Shaping a nanobody against a Pseudopedobacter helical bundle

The target is a four-helix-bundle protein of the PA2169 family, from Pseudopedobacter. Its sequence is: MKNQMTSEILNDLVQINNDRMVGYEKALSELNDQDNDLKFLFLEMIHHSRSYKMALSTELNVLGTKTDADTTIGGKIYRAWMDIKVLFTGSDRKTILNNCEFGEDAAQNAYKMALADEDLPAHIRSLITEQKQELKLDHDQIKASRDQED

The binder is a nanobody that sits against a helical face of the bundle. It starts as: QVQLQESGGGLVQAGGSLRLSCAASGRISSDYAMGWFRQAPGKEREFVATVLLSNGTAVYADFVKGRFTLSRDNAKNMVYLQMNSLKPEDTAVYYCGAVLIGGNVFKPDGYDYWGQGTQVTVSS

Backbone model:
């Protein structure tokens, strides 16, 4: 019972990070030669989410749960990155950053909701807490970049 | 298993051009980025440029500043680094690497495959 709930939480966060990678890949593809700074930034965001996904997947495997293919996204996780991904096409630099910030806000909310579960094992709670803090730094970096646009 | 082979290095005078090629043997997934690093004697391997195989997006180190252009030919499993306006400080061994997207494309430790390198020497 606890392992099933913890596994659902971990799987939801794996999906959030997978969606974040896909979203930033799409955003990256819309940038041009003048946006080399954002190319660096977005590739770092993709790298961070892959690292988070791998760490979460390791804990999921330790719990002995089924593969991601056998588990529906059963938590009521908002897949913000899939919604905003379609908005990147043809968008200018500021619009891209606005949509990325919306996705970062949703990721923060997903991690906040995961940490609200009182029954998380301590080491998993520590992992999710650390990832949330690192994602907050990413969020603030996106916001700062957006705020520099006139 | 993927093996990478660089070619196109050599000796060139300052202001000259070279085109480096990297051939990937075997199937490399479009989920990879391929790129170039360089290493001068006594220095660490440093990022030069990378291109995402899925969509052709390229990113360059600041020192490149429009002098190098990275391109890909997916049909031939090739990436090319066109190096123009070469300077003596560009002298290094240039390595082709491949990394699954989501790896750290800017750090050599993140790369899954490497070539053996090709020497570029720019004389003044």
């Amino acid at each position: 019972m606890k392992n099933q709930m913890t596994s659902e939480i971990l799987n939801d966060l794996v999906q959030i990070n997978n969606d974040r990678m896909v979203g930033y890949e799409k955003a990256l593809s819309e940038l041009n030669d003048q946006d080399n700074d954002l190319k660096f930034l977005f590739l770092e965001m993709i790298h961070h989410s892959r690292s988070y996904k791998m760490a979460l997947s390791t804990e999921l495997n330790v719990l002995g749960t089924k593969t991601d293919a056998d588990t529906t996204i059963g938590g009521k996780i908002y897949r913000a990155w899939m919604d905003i991904k379609v908005l990147f096409t043809g968008s200018d630099r500021k619009t891209i950053l606005n949509n990325c910030e919306f996705g970062e806000d949703a990721a923060q909310n997903a991690y906040k909701m995961a940490l609200a579960d009182e029954d998380l094992p301590a080491h998993i709670r520590s992992l999710i807490t650390e990832q949330k803090q690192e994602l907050k730094l990413d969020h603030d970096q996106i916001k700062a970049s957006r705020d520099q646009e006139d | 298993q993927v093996q990478l082979q660089e070619s196109g290095g050599g000796l060139v005078q300052a202001g000259g051009s070279l085109r480096l090629s990297c051939a990937a043997s075997g199937r490399i997934s479009s989920d990879y980025a391929m790129g170039w690093f360089r290493q001068a004697p006594g220095k660490e391997r440093e990022f030069v440029a990378t291109v995402l195989l899925s969509n052709g997006t390229a990113v360059y180190a600041d020192f490149v500043k429009g002098r190098f252009t990275l391109s890909r030919d997916n049909a031939k499993n090739m990436v090319y680094l066109q190096m123009n306006s070469l300077k003596p400080e560009d002298t290094a061994v240039y390595y082709c690497g491949a990394v699954l997207i989501g790896g750290n494309v800017f750090k050599p430790d993140g790369y899954d495959y490497w070539g053996q390198g090709t020497q570029v020497t720019v004389s003044s």

On that face, the target's hydrophobic Leu28, Phe40 and Leu43 lie among polar and charged residues, including Glu25, Ser29, Asn36, Lys39, His47 and Arg50. Numbering runs sequentially along each chain, with no antibody scheme applied. All structures and effects here are computed, and none has been confirmed by experiment. Each mutant is built on the best design so far, the current lead.

Introduce N55D/F106Q, in the binder's CDR2 and CDR3 loops respectively, and what you get is a predicted decline in binding. In the starting design, Asn55 rests against the target's Ser29, while Phe106 covers its Phe40 and Leu43. The mutant has no reliable pose. A polar glutamine may suit that greasy patch poorly, but either replacement could be responsible.

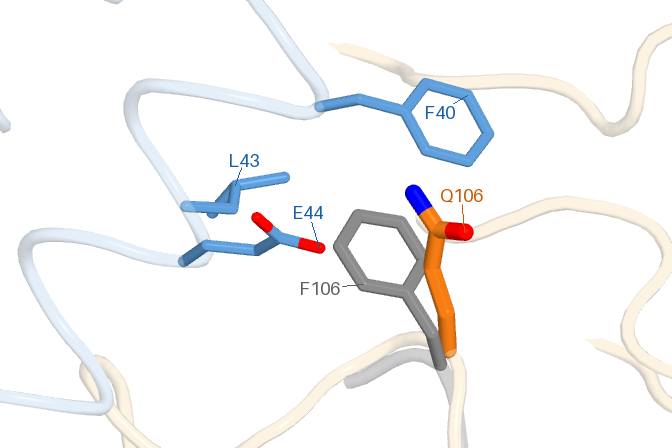
F106Q overlaid on the earlier pose, with the old side chain gray, the new one orange and the target's Phe40, Leu43 and Glu44 blue. In every panel, a dashed line is a polar contact in that particular model; the text goes by what most predictions agree on, which may be fewer bonds.

What F106Y does to predicted binding, relative to the current lead, is reduce it. Tyrosine adds only a hydroxyl to the ring that meets the target's Phe40 and Leu43, yet the binder can no longer be placed with confidence. Burying a polar group here may be costly.

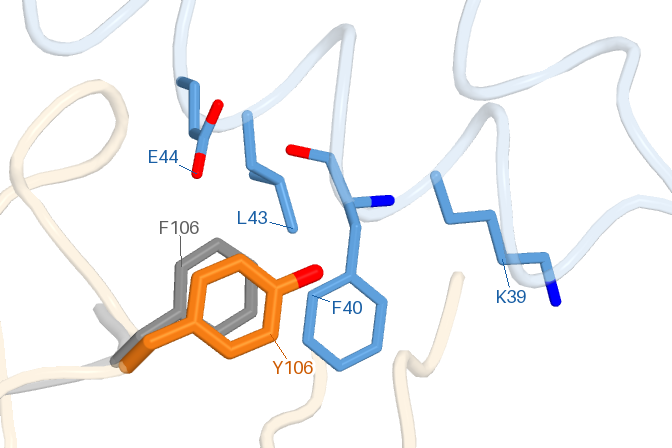
F106Y overlaid on the earlier pose, near the target's Lys39, Phe40, Leu43 and Glu44.

As long as T57D is included in CDR2, the binder is expected to underperform the current lead. Thr57 lies against the target's Leu28 and Lys39. Aspartate could in principle pair with the lysine, but no dependable pose emerges to show it, and a charge beside the leucine may be unwelcome.

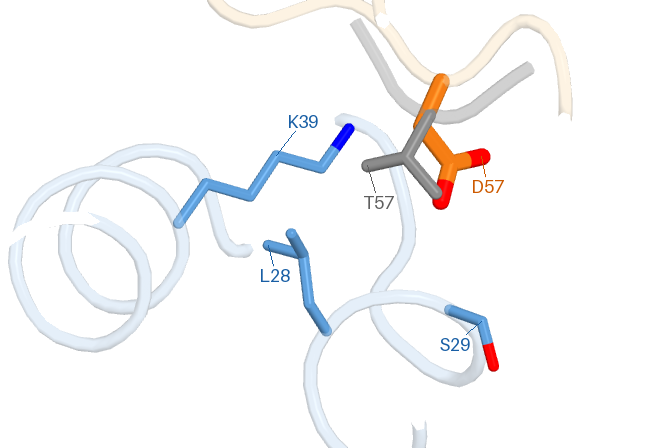
T57D with the target's Leu28, Ser29 and Lys39.

F106I is evaluated for its effect on binding, and the computed call is unfavorable. Isoleucine is still hydrophobic, so greasiness alone seems insufficient for the target's Phe40 and Leu43. Phenylalanine's reach and flat ring probably matter, though the mutant's own contacts are uncertain.

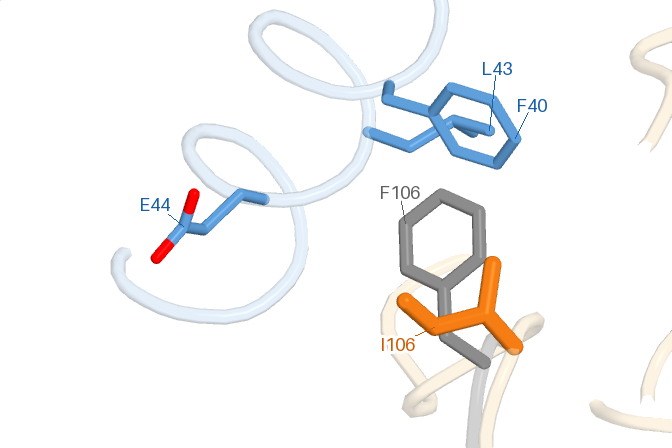
F106I with the target's Phe40, Leu43 and Glu44.

Put G102H into CDR3 and the result is a drop in predicted binding. Gly102 makes a backbone hydrogen bond to the target's His47. Histidine adds bulk and restricts the loop's shape, but without a trustworthy pose the cause stays open.

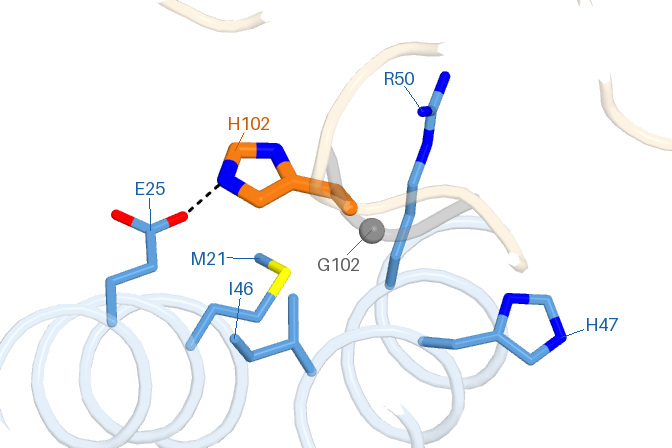
G102H among the target's Met21, Glu25, Ile46, His47 and Arg50.

What the neighboring G103N does to modelled binding is essentially nothing. Gly103 only grazes the target's His47 and Arg50, whereas asparagine hydrogen bonds to Arg50. Meanwhile the binder's Val105 loses contact with the target's Leu43, perhaps cancelling the gain. The replacement is not kept.

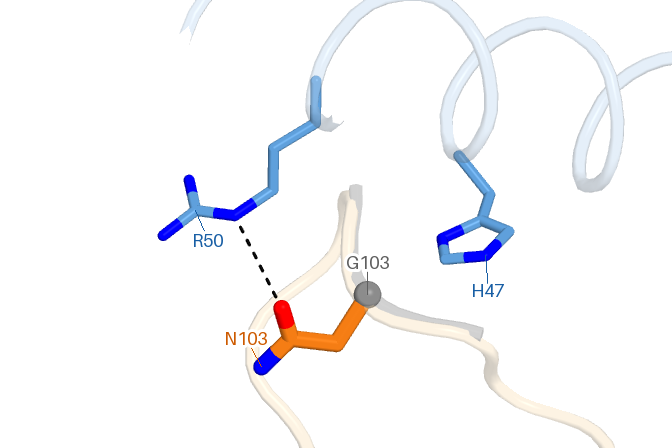
G103N beside the target's His47 and Arg50.

With N55H/F106G included, the binder is predicted to fall behind the current lead, which is still the starting design. Glycine removes the ring that covers the target's Phe40 and Leu43, and histidine changes the residue next to its Ser29. The missing ring is a plausible culprit, but the pose is uncertain and the two effects cannot be separated.

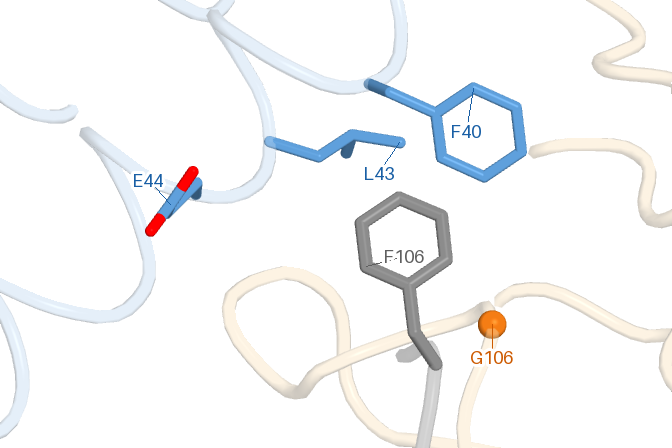
F106G with the target's Phe40, Leu43 and Glu44.

For S54N/N55I, both in CDR2, the computed call on binding is strongly favorable. Ser54 has no consistent partner, but Asn54 hydrogen bonds to the target's Glu25. Ile55 keeps the contact with the target's Ser29 and also reaches Leu28, a natural match for a hydrophobic side chain.

Nearby, the binder's Leu52 shifts from the target's Leu28 to Leu43, and its Thr57 gains a hydrogen bond to the Leu28 backbone. The whole loop appears to sit better, though neither replacement can take the credit alone. This mutant becomes the current lead.

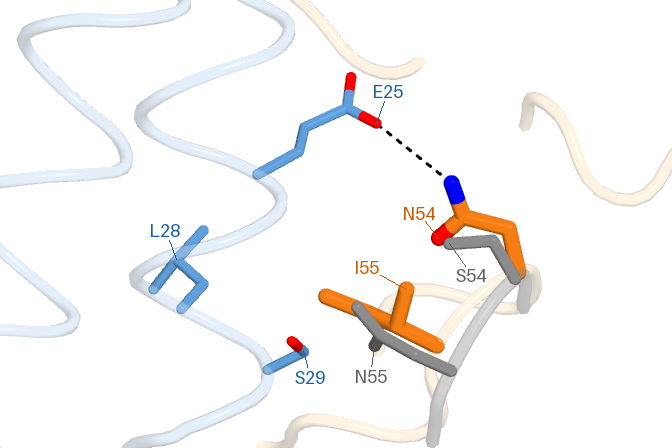
S54N/N55I with the target's Glu25, Leu28 and Ser29.

Introduce V105F/F106M in CDR3 and you get weaker predicted binding. Phe105 touches the target's Phe40 as well as the Leu43 that valine reaches, but Met106 keeps only Phe40 of that pair. The binder's Asn104 also loses its backbone hydrogen bond and packing with the target's His47. Moving the ring one position along seems to disturb the loop.

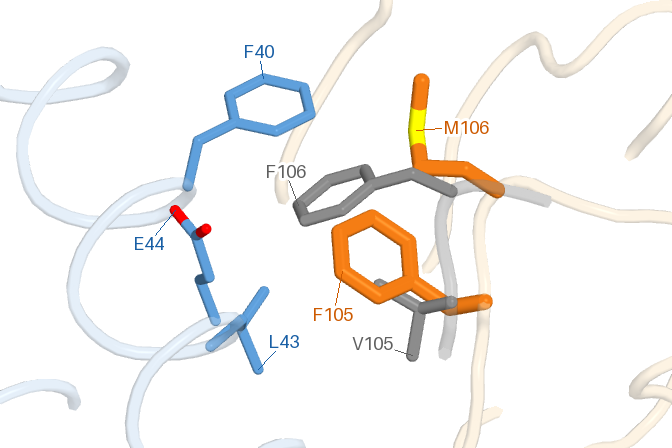
V105F/F106M with the target's Phe40, Leu43 and Glu44.

What A58H in CDR2 does to predicted binding is improve it. Histidine makes the same backbone hydrogen bond to the target's Lys39 as alanine, while the binder's Val59 and Val105 both lose touch with the target's Leu43. These contacts do not explain the gain. A58H joins the current lead.

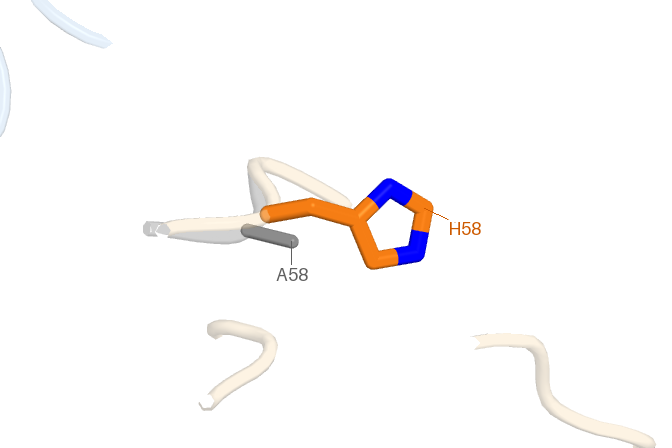
A58H, with no target residue close enough to be drawn.

As long as it carries T57Y/F106L, the binder is expected to fall far short of the current lead. Thr57 now hydrogen bonds to the backbone of the target's Leu28 and leans on Lys39, an arrangement a bulky tyrosine is unlikely to reproduce. Leucine also takes away the ring facing the target's Phe40 and Leu43. No convincing pose results, and both replacements may contribute.

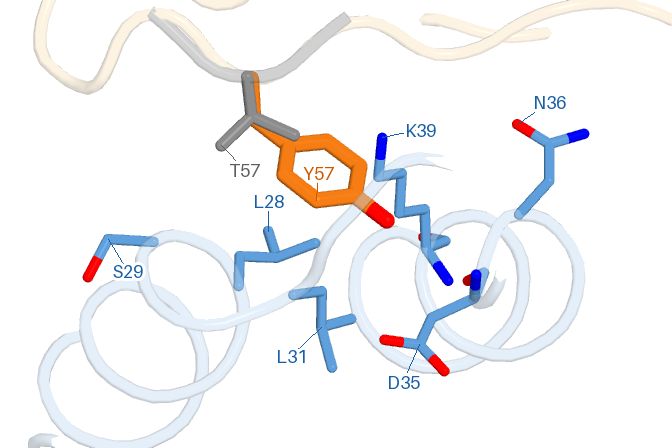
T57Y overlaid on the earlier pose, near target residues including Leu28, Ser29, Asn36 and Lys39.

G103E is evaluated in CDR3, and the predicted effect on binding is favorable. Where glycine hardly reaches the target, glutamate lies along its Arg50 and forms a salt bridge with it. Since neutral asparagine brings no gain in the starting design, charge pairing is the likely benefit. G103E is carried forward.

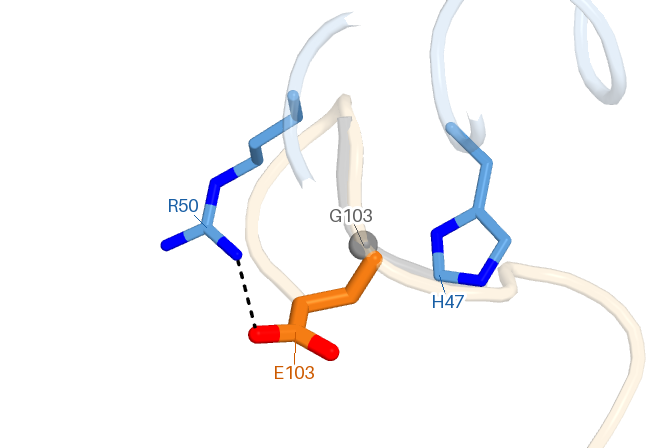
G103E beside the target's His47 and Arg50.

Make the CDR3 replacement L100V and you get no real shift in predicted binding. In the current lead, Leu100 merely brushes the target's Arg50, and valine does the same, so little seems to depend on the difference. Leucine stays.

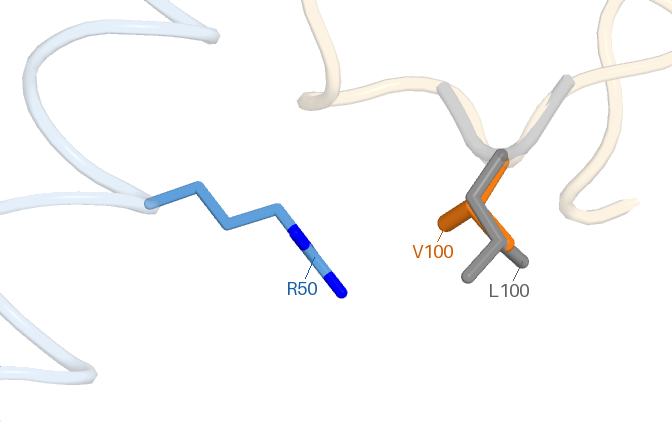
L100V near the target's Arg50.

What F106Y does when tried on the updated lead is lower predicted binding. Tyr106 keeps the contact with the target's Phe40 but gives up Leu43, which the binder's Val59 regains. This suggests that the hydroxyl stops the ring from settling across both residues.

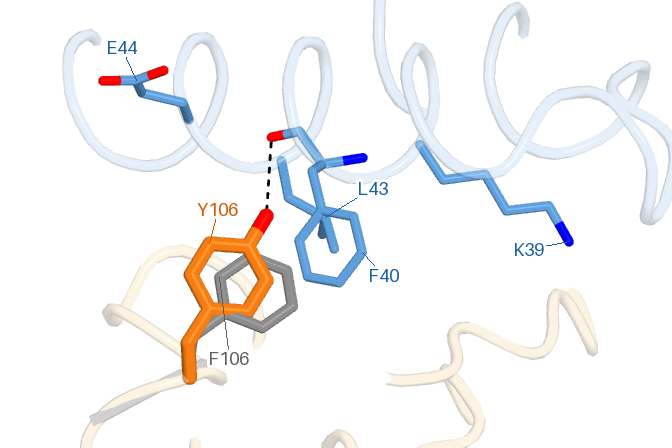
F106Y with the target's Lys39, Phe40, Leu43 and Glu44.

With G102Q/F106W in CDR3, the binder is predicted to trail the current lead by a wide margin. Gln102 retains the backbone hydrogen bond to the target's His47 and adds contacts with Met21, Ile46 and Arg50. Trp106 covers the target's Phe40 and Leu43 and extends to Glu44. The added contacts do not account for the loss, although either larger side chain might introduce strain.

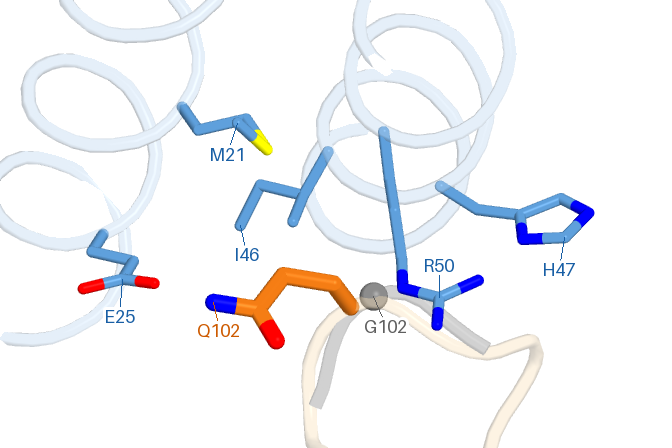
G102Q among the target's Met21, Glu25, Ile46, His47 and Arg50.

For V59W in CDR2, the computed verdict on binding is strongly unfavorable. Val59 nestles against the target's Lys39 and Phe40, and the mutant cannot be positioned reliably. Tryptophan is probably too large for that space, and valine is retained.

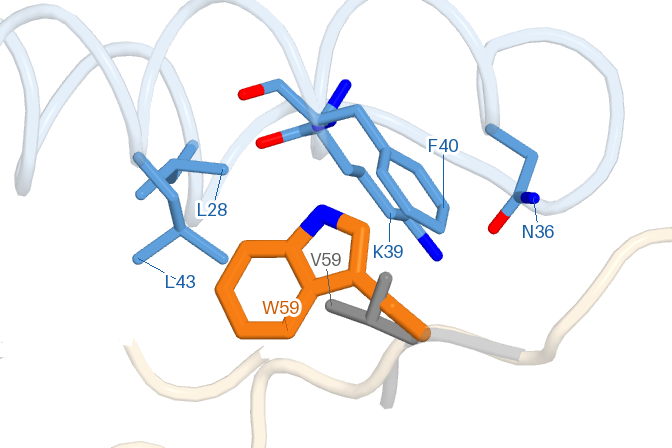
V59W overlaid on the earlier pose, near the target's Leu28, Asn36, Lys39, Phe40 and Leu43.

The best design overall carries S54N/N55I/A58H/G103E. Its interface is confidently modelled, and it is predicted to bind far better than the start. Its sequence is: QVQLQESGGGLVQAGGSLRLSCAASGRISSDYAMGWFRQAPGKEREFVATVLLNIGTHVYADFVKGRFTLSRDNAKNMVYLQMNSLKPEDTAVYYCGAVLIGENVFKPDGYDYWGQGTQVTVSS

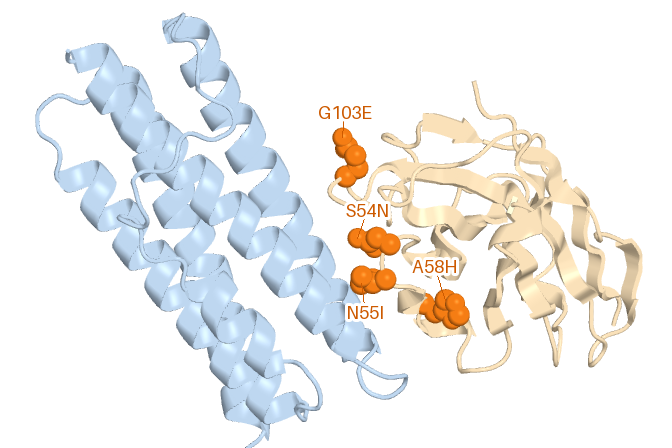
The final complex, with the target pale blue, the binder pale orange and the side chains that differ from the start as orange spheres.

For this target, the predictions favor a closely fitted hydrophobic center. The binder's Phe106 spans the target's Phe40 and Leu43, supported by its own Leu52, a compact Val59 and the framework's Phe47. Around that center, binder positions 58, 60 and 102 make backbone hydrogen bonds to the target's Lys39, Asn36 and His47, respectively. Histidine is preferred to alanine at 58, for reasons that remain unclear.

At the edges, the predictions favor complementary partners: Asn54 and Ile55 together facing the target's Glu25 and Leu28, a small hydrogen-bonding threonine at 57, and an acidic side chain at 103 for the target's Arg50. They argue against aspartate at 57, tryptophan at 59, and giving up the binder's Gly102 or Phe106. Even similar side chains fall short at 106, and touching more of the target does not by itself improve predicted binding.